Sequence edits to a minibinder against ribosomal protein bL17

The target was large ribosomal subunit protein bL17 from the PVC group.

Target sequence: MQHARKKFRVGRTSSHNRCMLANMLKSLIHNERIETTLPKAKELRRHADKMITLAKKNTLAARRLAVGRLMVRYNTLTSKEARQVKAGDLSAYNVDRRVIGKLFDVLATRFSSRNGGYTRILKLQNRVGDNAQKCIIEFLA

Starting binder, 67 residues: DEERYFKELMYEMFFALLEMEREGRFSARARRIERRAERQLYIQRTGSPEAKRAAYRRFLELYRQLQ

Folding the sequences together gives this model.
Amino acid sequence: MQHARKKFRVGRTSSHNRCMLANMLKSLIHNERIETTLPKAKELRRHADKMITLAKKNTLAARRLAVGRLMVRYNTLTSKEARQVKAGDLSAYNVDRRVIGKLFDVLATRFSSRNGGYTRILKLQNRVGDNAQKCIIEFLA
Amino acid sequence: DEERYFKELMYEMFFALLEMEREGRFSARARRIERRAERQLYIQRTGSPEAKRAAYRRFLELYRQLQ
């Protein structure tokens, strides 16, 4: 009898799954809580914990690695927008840039004295006829 | 204040290194500059006021070398 365990991971390495994971991570970092299914939350927890541990290093190399893992898109600024940013008006930054700042400046600082376990998963009531367990994943306070 | 200026300079260094990496120009020299810059960031977070001022000056010089 073959174990289906190997098949559980087949789609994880595809570029579609990486994009989905990166988007969910960005949403979790931005909002600090998201609703999803239990399997996705368990996978997301591992990656979120790794992202916090990475951010706690607070190095230039860690920031570059985080950009790659979150698939951050840096929008091009016009000369006017660049001047606005230098003057302190960050409205031209997209959400992706703000996520990197939140990760390194807010979340990493919040968890500086904790080693691992930066999120929790809270189960929700499932809808009738839907077998996927719904839950909330969120960063601890 | 000095911490604000240093943070702004840190982001300038970060974006320059990121651009080099994305363009396939992240050389051994750039990596060496990054490692030295990391040391100055550590000193800025942990050092005396005099050490922080010296770290800012060294970081600025490293940024100029990268350009």
């Amino acid at each position: 009898m073959q174990h289906a365990r190997k098949k559980f991971r087949v789609g994880r390495t595809s570029s579609h799954n990486r994009c989905m994971l990166a988007n969910m991570l960005k949403s979790l970092i931005h909002n600090e809580r998201i609703e999803t299914t239990l399997p996705k939350a368990k996978e997301l927890r591992r990656h979120a914990d790794k992202m916090i541990t990475l951010a706690k290093k607070n190095t230039l190399a860690a920031r570059r690695l985080a950009v790659g893992r979150l698939m951050v898109r840096y929008n091009t600024l016009t000369s006017k927008e660049a001047r606005q940013v230098k003057a302190g008006d960050l409205s031209a930054y997209n959400v992706d840039r703000r996520v990197i700042g939140k990760l390194f400046d807010v979340l990493a600082t919040r968890f500086s004295s904790r080693n691992g376990g930066y999120t929790r998963i809270l189960k929700l009531q499932n809808r009738v006829g839907d077998n996927a367990q719904k839950c909330i994943i969120e960063f601890l306070a | 204040d000095e911490e604000r200026y240093f943070k702004e300079l840190m982001y300038e260094m970060f974006f320059a290194l990121l651009e080099m990496e994305r363009e396939g120009r992240f050389s051994a020299r750039a990596r060496r500059i990054e490692r030295r810059a990391e040391r100055q960031l550590y000193i800025q977070r942990t050092g005396s006021p005099e050490a922080k001022r010296a770290a800012y000056r060294r970081f600025l010089e490293l940024y100029r070398q990268l350009q």

All structures and outcomes reported here were computed predictions, not measurements.

The first candidate, Leu17Ile with Leu18Gln in the binder's first helix, was a large predicted regression from the starting design. Leu18 had rested against target Arg64, Val67 and Tyr74, while Leu17 had only grazed target Leu60 and Arg64. The edited binder could not be placed reliably. A polar amide may have suited that largely nonpolar contact poorly, but neither edit was tested alone.

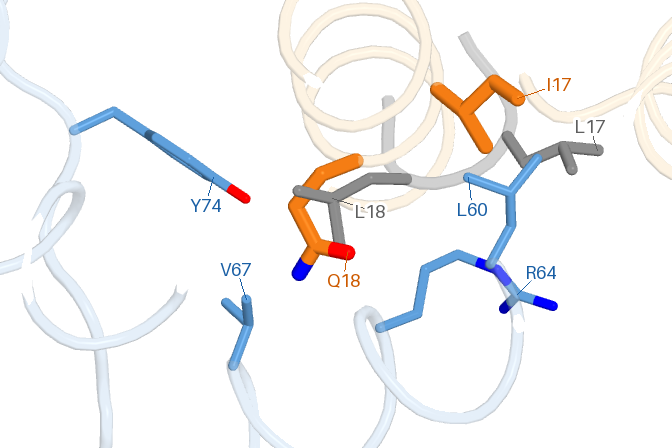
Leu17Ile and Leu18Gln with target Leu60, Arg64, Val67 and Tyr74, showing old side chains in gray, new ones in orange and target residues in blue. The close-ups each come from a single predicted structure, whose polar contacts are dashed; the discussion ignores those that don't recur across predictions.

Following Met13Lys, also in the first helix, the binder was predicted to bind far more weakly. Methionine had lain against target Leu60, and lysine gave no dependable model of the complex. A charged group was probably a poor partner for that hydrophobic side chain.

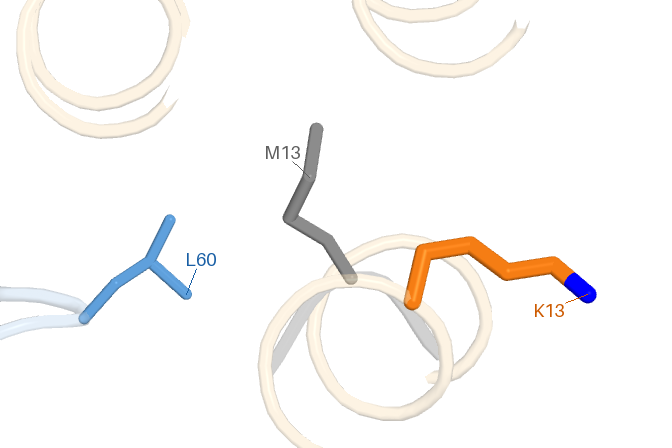
Met13Lys beside target Leu60, with the variant laid onto the earlier design's pose.

Introducing Glu34Pro in the second helix gave much looser predicted binding. Glu34 had contacted target Leu60 and Ala61 and formed a salt bridge with target Arg64. Proline removed the charge and may also have distorted the helix, and no convincing bound arrangement emerged.

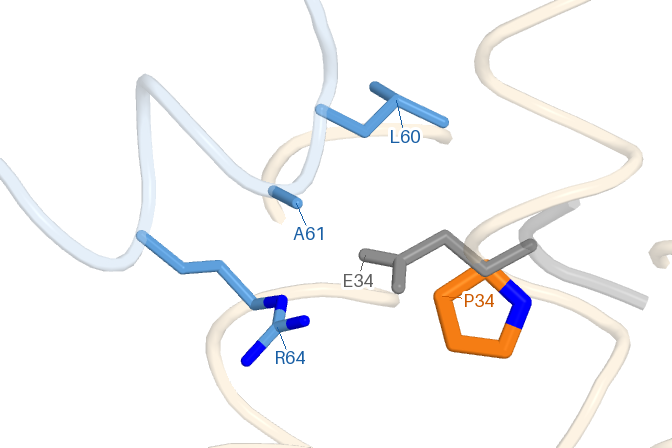
Glu34Pro near target Leu60, Ala61 and Arg64, superimposed on the earlier design's pose.

Glu34Asp, at the same position, was a large predicted step down from the starting design. Aspartate kept the negative charge, yet the binder's placement became uncertain. Being one methylene shorter, it may have been unable to reach target Arg64 while lying against target Leu60 and Ala61.

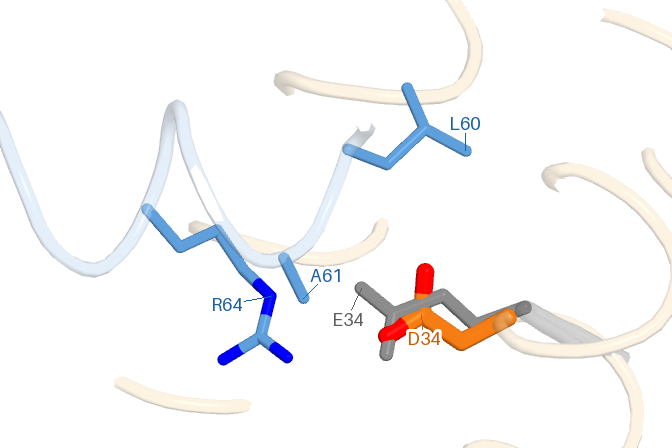
Glu34Asp near target Leu60, Ala61 and Arg64, superimposed on the earlier design's pose.

After Glu2Leu, near the start of the first helix, the binder was predicted to bind more strongly. Neither side chain made a consistent target contact, and a hydrogen bond from binder Arg45 to the backbone of target Asn58 disappeared, so the contacts did not explain the gain. This candidate replaced the starting design as the best design so far.

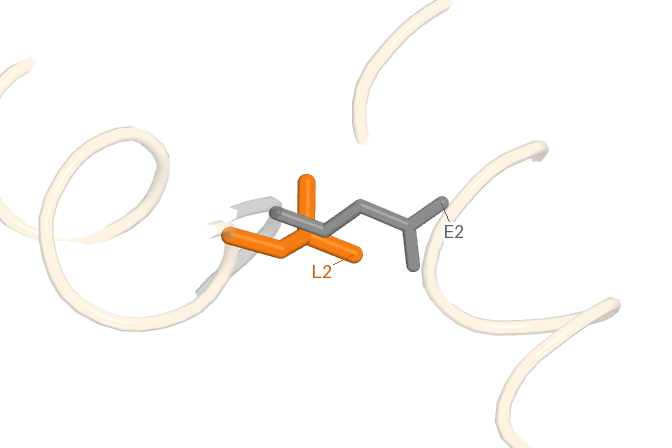
Glu2Leu, with no target residue close enough to be drawn.

Adding Ala37Glu in the second helix produced much looser modelled binding. Alanine had just brushed target Leu60, and the glutamate variant had no reliable position on the target. A larger, charged side chain may have been hard to accommodate beside that leucine.

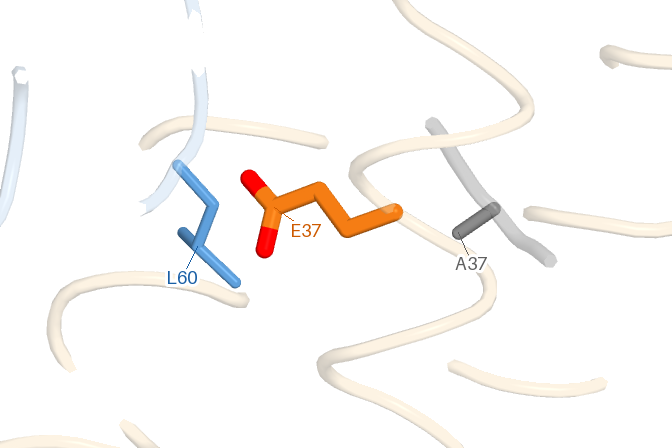
Ala37Glu beside target Leu60.

Glu38Arg, one residue along, was a large predicted regression from the best design so far. Glu38 had contacted target Thr59 and Leu60 and hydrogen-bonded to the backbone of target Leu60 and Ala61. A carboxylate suits the exposed backbone amides at the start of a helix, whereas arginine's side chain cannot accept their hydrogen bonds. This may explain why no trustworthy complex was obtained.

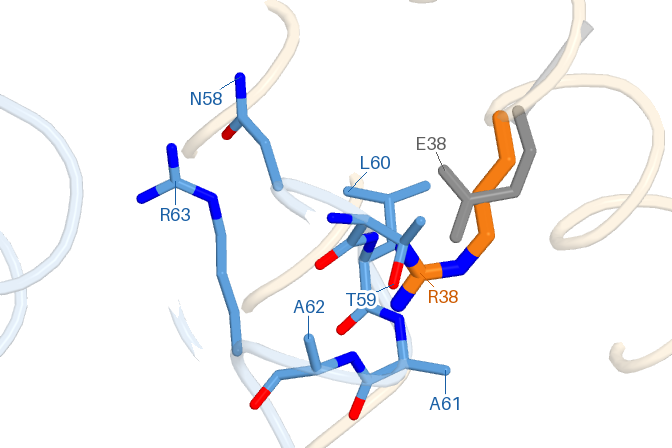
Glu38Arg with target Asn58 through Arg63, with the variant laid onto the earlier design's pose.

Following Glu21Leu in the first helix, the binder was expected to bind far more weakly. Glu21 had formed a salt bridge with target Arg64, which leucine could not supply, and the variant could not be positioned with confidence. That arginine appeared to favor acidic partners from both binder helices.

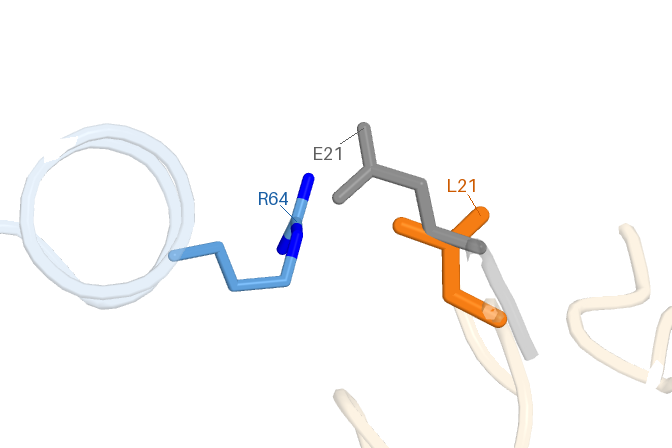
Glu21Leu beside target Arg64.

Introducing Leu18Ala gave much tighter predicted binding. Alanine kept leucine's contacts with target Arg64 and Val67 but no longer reached target Tyr74. Binder Glu12 gained a hydrogen bond to that tyrosine, binder Glu8 gained one to target Tyr93, and binder Phe14 met target Leu60. In exchange, binder Met10 left target Leu60, and binder Tyr11 lost hydrogen bonds to target Arg63 and Asp105. The smaller side chain probably let the first helix settle more favorably. Ala18 was carried forward with Leu2.

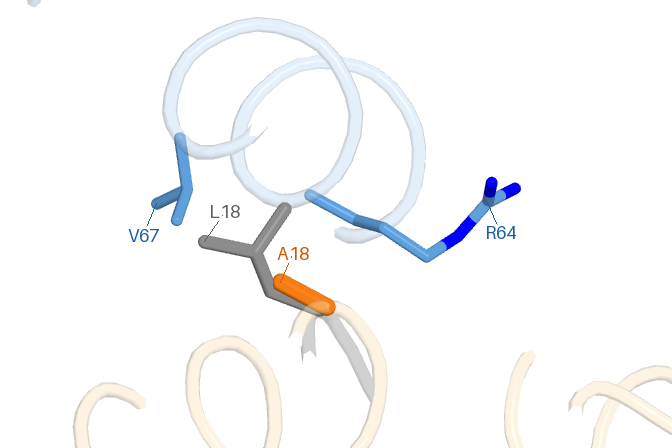
Leu18Ala near target Arg64 and Val67, with the old binder laid onto the new pose.

Phe26Tyr, in the loop after the first helix, brought essentially no predicted change from the best design so far. Tyrosine preserved the ring's contact with target Arg64 and added a hydrogen bond to it, without evident benefit. The candidate was set aside.

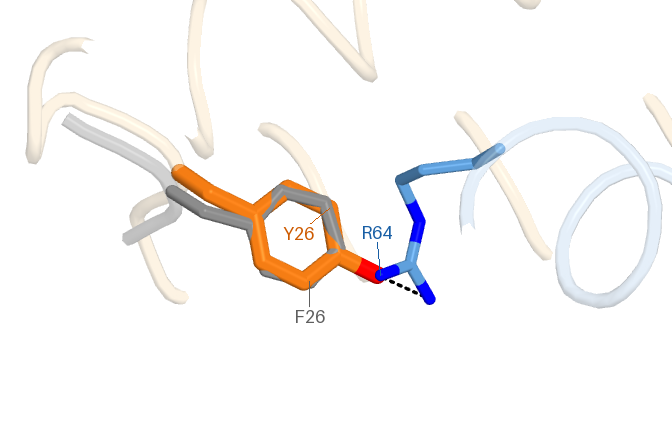
Phe26Tyr beside target Arg64.

With Leu41Met in the second helix, the binder was predicted to bind about as strongly as before. Methionine lay against target Leu60 as leucine had, although binder Glu8 lost its hydrogen bond to target Tyr93. Either hydrophobic side chain seemed adequate, and Leu41 was retained.

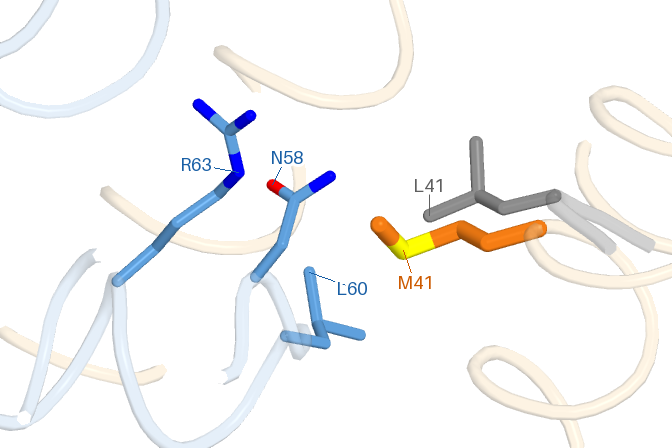
Leu41Met near target Asn58, Leu60 and Arg63.

Introducing Glu34Asn led to much looser predicted binding. Asparagine still touched target Leu60, but it lost target Ala61 and exchanged the salt bridge to target Arg64 for a hydrogen bond. Binder Glu21 also stopped packing against that arginine. New contacts from binder Leu17 to target Arg64 and binder Glu38 to target Leu60 did not compensate. Together with the proline and aspartate results, this suggested that position 34 needed both glutamate's charge and its length.

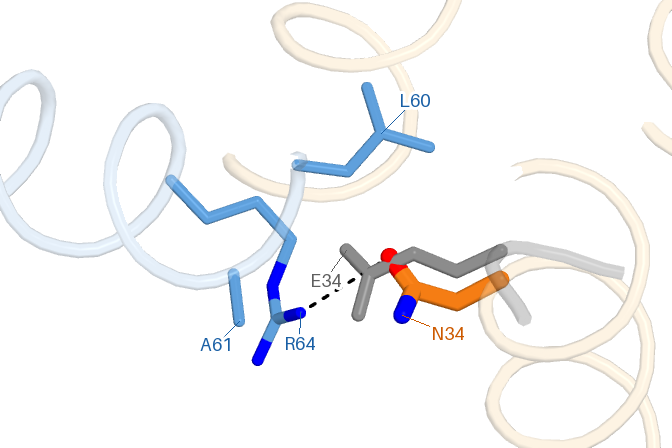
Glu34Asn near target Leu60, Ala61 and Arg64.

Arg36Glu, a charge reversal in the second helix, was predicted to be about level with the best design so far. Neither residue engaged the target consistently, which probably accounted for the tolerance. The edit was not kept.

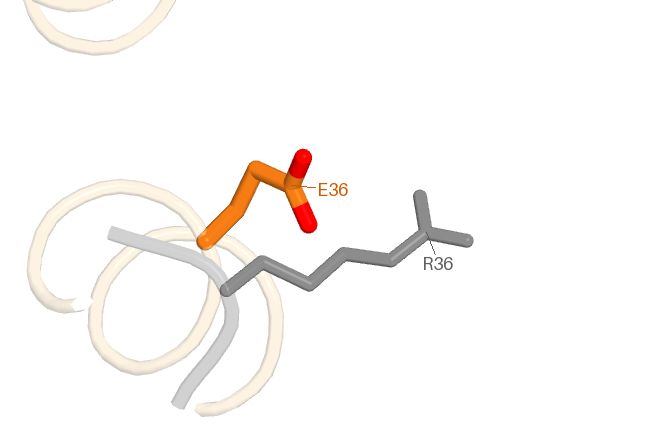
Arg36Glu, with no target residue near enough to be shown.

Following Leu17Ile with Ala18His, the binder was predicted to bind far more weakly. Ala18 had sat against target Arg64 and Val67, with Leu17 lightly touching the arginine, and the variant yielded no reliable complex. Histidine's bulk may have crowded a site suited to alanine. However, Leu17Ile accompanied both histidine and glutamine at position 18 and could have contributed to both losses.

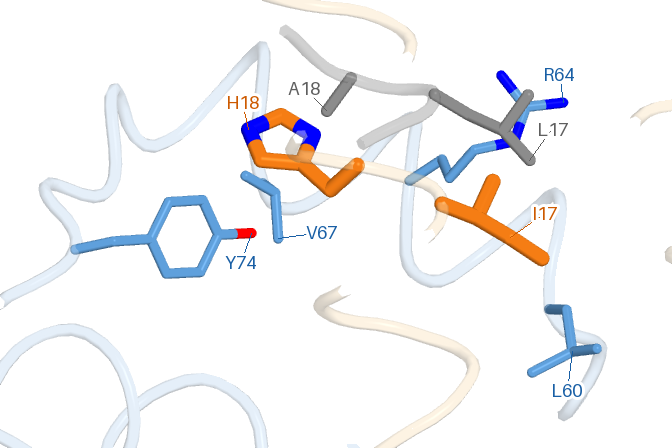
Leu17Ile and Ala18His with target Leu60, Arg64, Val67 and Tyr74.

Combining Met10Ile in the first helix with Phe26Tyr gave tighter predicted binding. Met10 had rested on target Arg63, whereas Ile10 only skimmed target Leu60, and Tyr26 again added a hydrogen bond to target Arg64. Binder Arg4 gained contacts with target Val85 and Leu90, as did binder Tyr11 with target Tyr74. Because Phe26Tyr alone had been neutral, the gain probably came from Ile10 or from the combination. Both edits were carried forward.

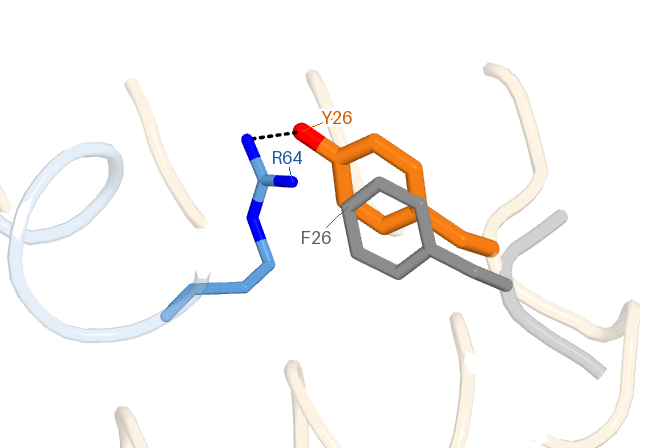
Phe26Tyr beside target Arg64.

Phe14Ile with Arg45Leu was a large predicted regression from the best design so far. In the first helix, Phe14 had contacted target Arg63, Val67 and Ile100, and isoleucine exchanged the last of these for target Leu60. Position 45, in the second helix, remained at the fringe of target Asn58. Binder Glu38 gained contact with target Leu60, but binder Arg4 left target Val85 and Leu90, and binder Tyr11 lost a hydrogen bond to the backbone of target Asn75. Removing the aromatic ring seemed the likelier cause, although the edits were not separated.

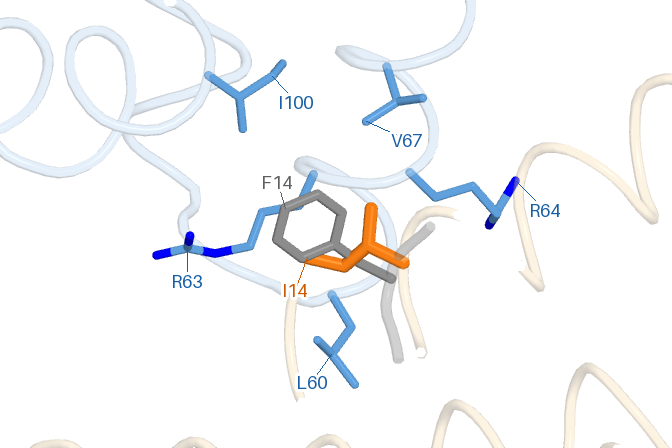
Phe14Ile among target Leu60, Arg63, Arg64, Val67 and Ile100.

After the reversion Tyr26Phe, the binder was expected to bind about as strongly as before. The ring stayed against target Arg64 without the hydrogen bond, and binder Arg4 shifted from target Val85 and Leu90 to target Gly88. The hydroxyl again seemed dispensable, pointing to Met10Ile as the main source of the earlier gain, though Ile10's slight contact did not explain why. Tyr26 was retained.

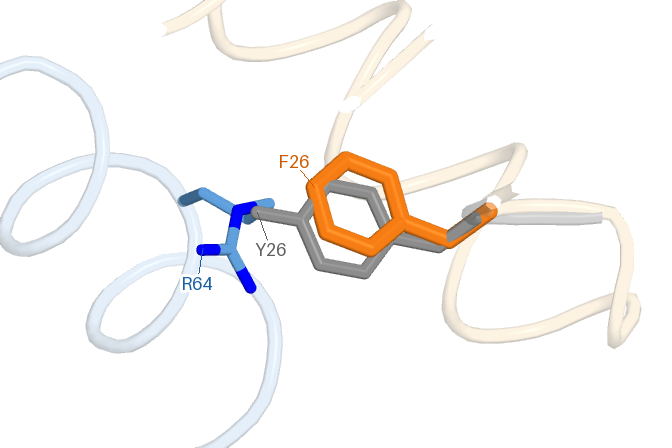
Tyr26Phe beside target Arg64.

Introducing Glu8Tyr in the first helix gave looser predicted binding. Glu8 had contacted target Val85 and Tyr93, hydrogen-bonded to that tyrosine and formed a salt bridge with target Arg97. The new ring lay against target Val85 and Lys86 with neither polar interaction. Binder Arg4 lost target Val85, Lys86 and Leu90, while binder Lys7 and Tyr11 reached target Leu90, and Tyr11 also met target Tyr93. The rearranged packing apparently could not replace the carboxylate, and Glu8 was kept.

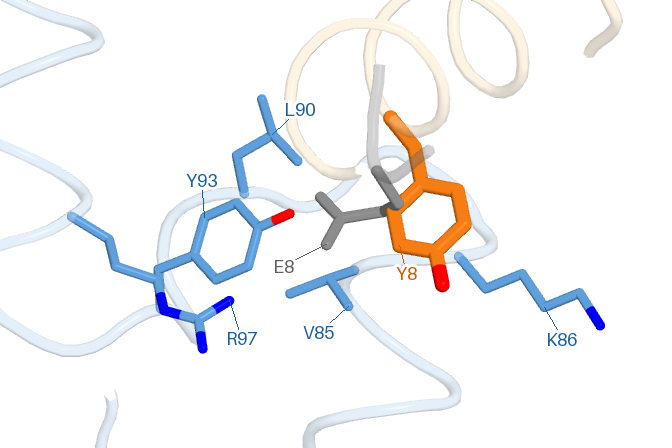
Glu8Tyr among target Val85, Lys86, Leu90, Tyr93 and Arg97.

The best design overall carried Glu2Leu, Met10Ile, Leu18Ala and Phe26Tyr. It was predicted to bind far better than the starting design, and its interface was modelled with confidence.

Final binder: DLERYFKELIYEMFFALAEMEREGRYSARARRIERRAERQLYIQRTGSPEAKRAAYRRFLELYRQLQ

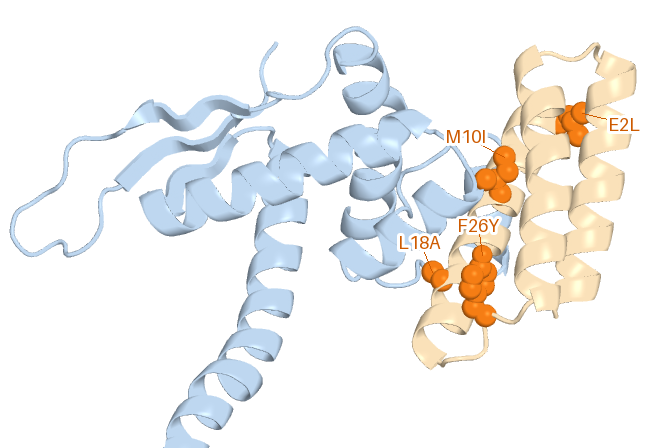
The whole final complex, with the target in pale blue, the binder in pale orange and side chains that differ from the start as orange spheres.

Overall, the predictions favored a binder that surrounded target Leu60 with nonpolar groups and target Arg64 with acidic ones. Binder Met13, Leu41 and Phe59 covered the leucine, with methionine also acceptable at 41, whereas charges introduced at 13 or 37 were strongly disfavored. The arginine was best served by glutamates at binder positions 21 and 34, with either phenylalanine or tyrosine alongside at 26. Binder Glu38 supplied a hydrogen-bond acceptor for the target backbone at Leu60. Every tested replacement of these glutamates, even aspartate at 34, sharply weakened predicted binding.

Along the binder's first helix, the predictions favored a small residue at 18 facing target Arg64 and Val67, isoleucine over methionine at 10, and glutamate over tyrosine at 8, where it paired with target Tyr93 and Arg97. Paired edits argued less firmly for keeping the aromatic ring at 14 and avoiding larger polar residues at 18. Binder Tyr11, Glu12 and Phe15 gathered around target Tyr74, and binder Lys7 paired with target Asp105, but no alternatives were tested at those positions.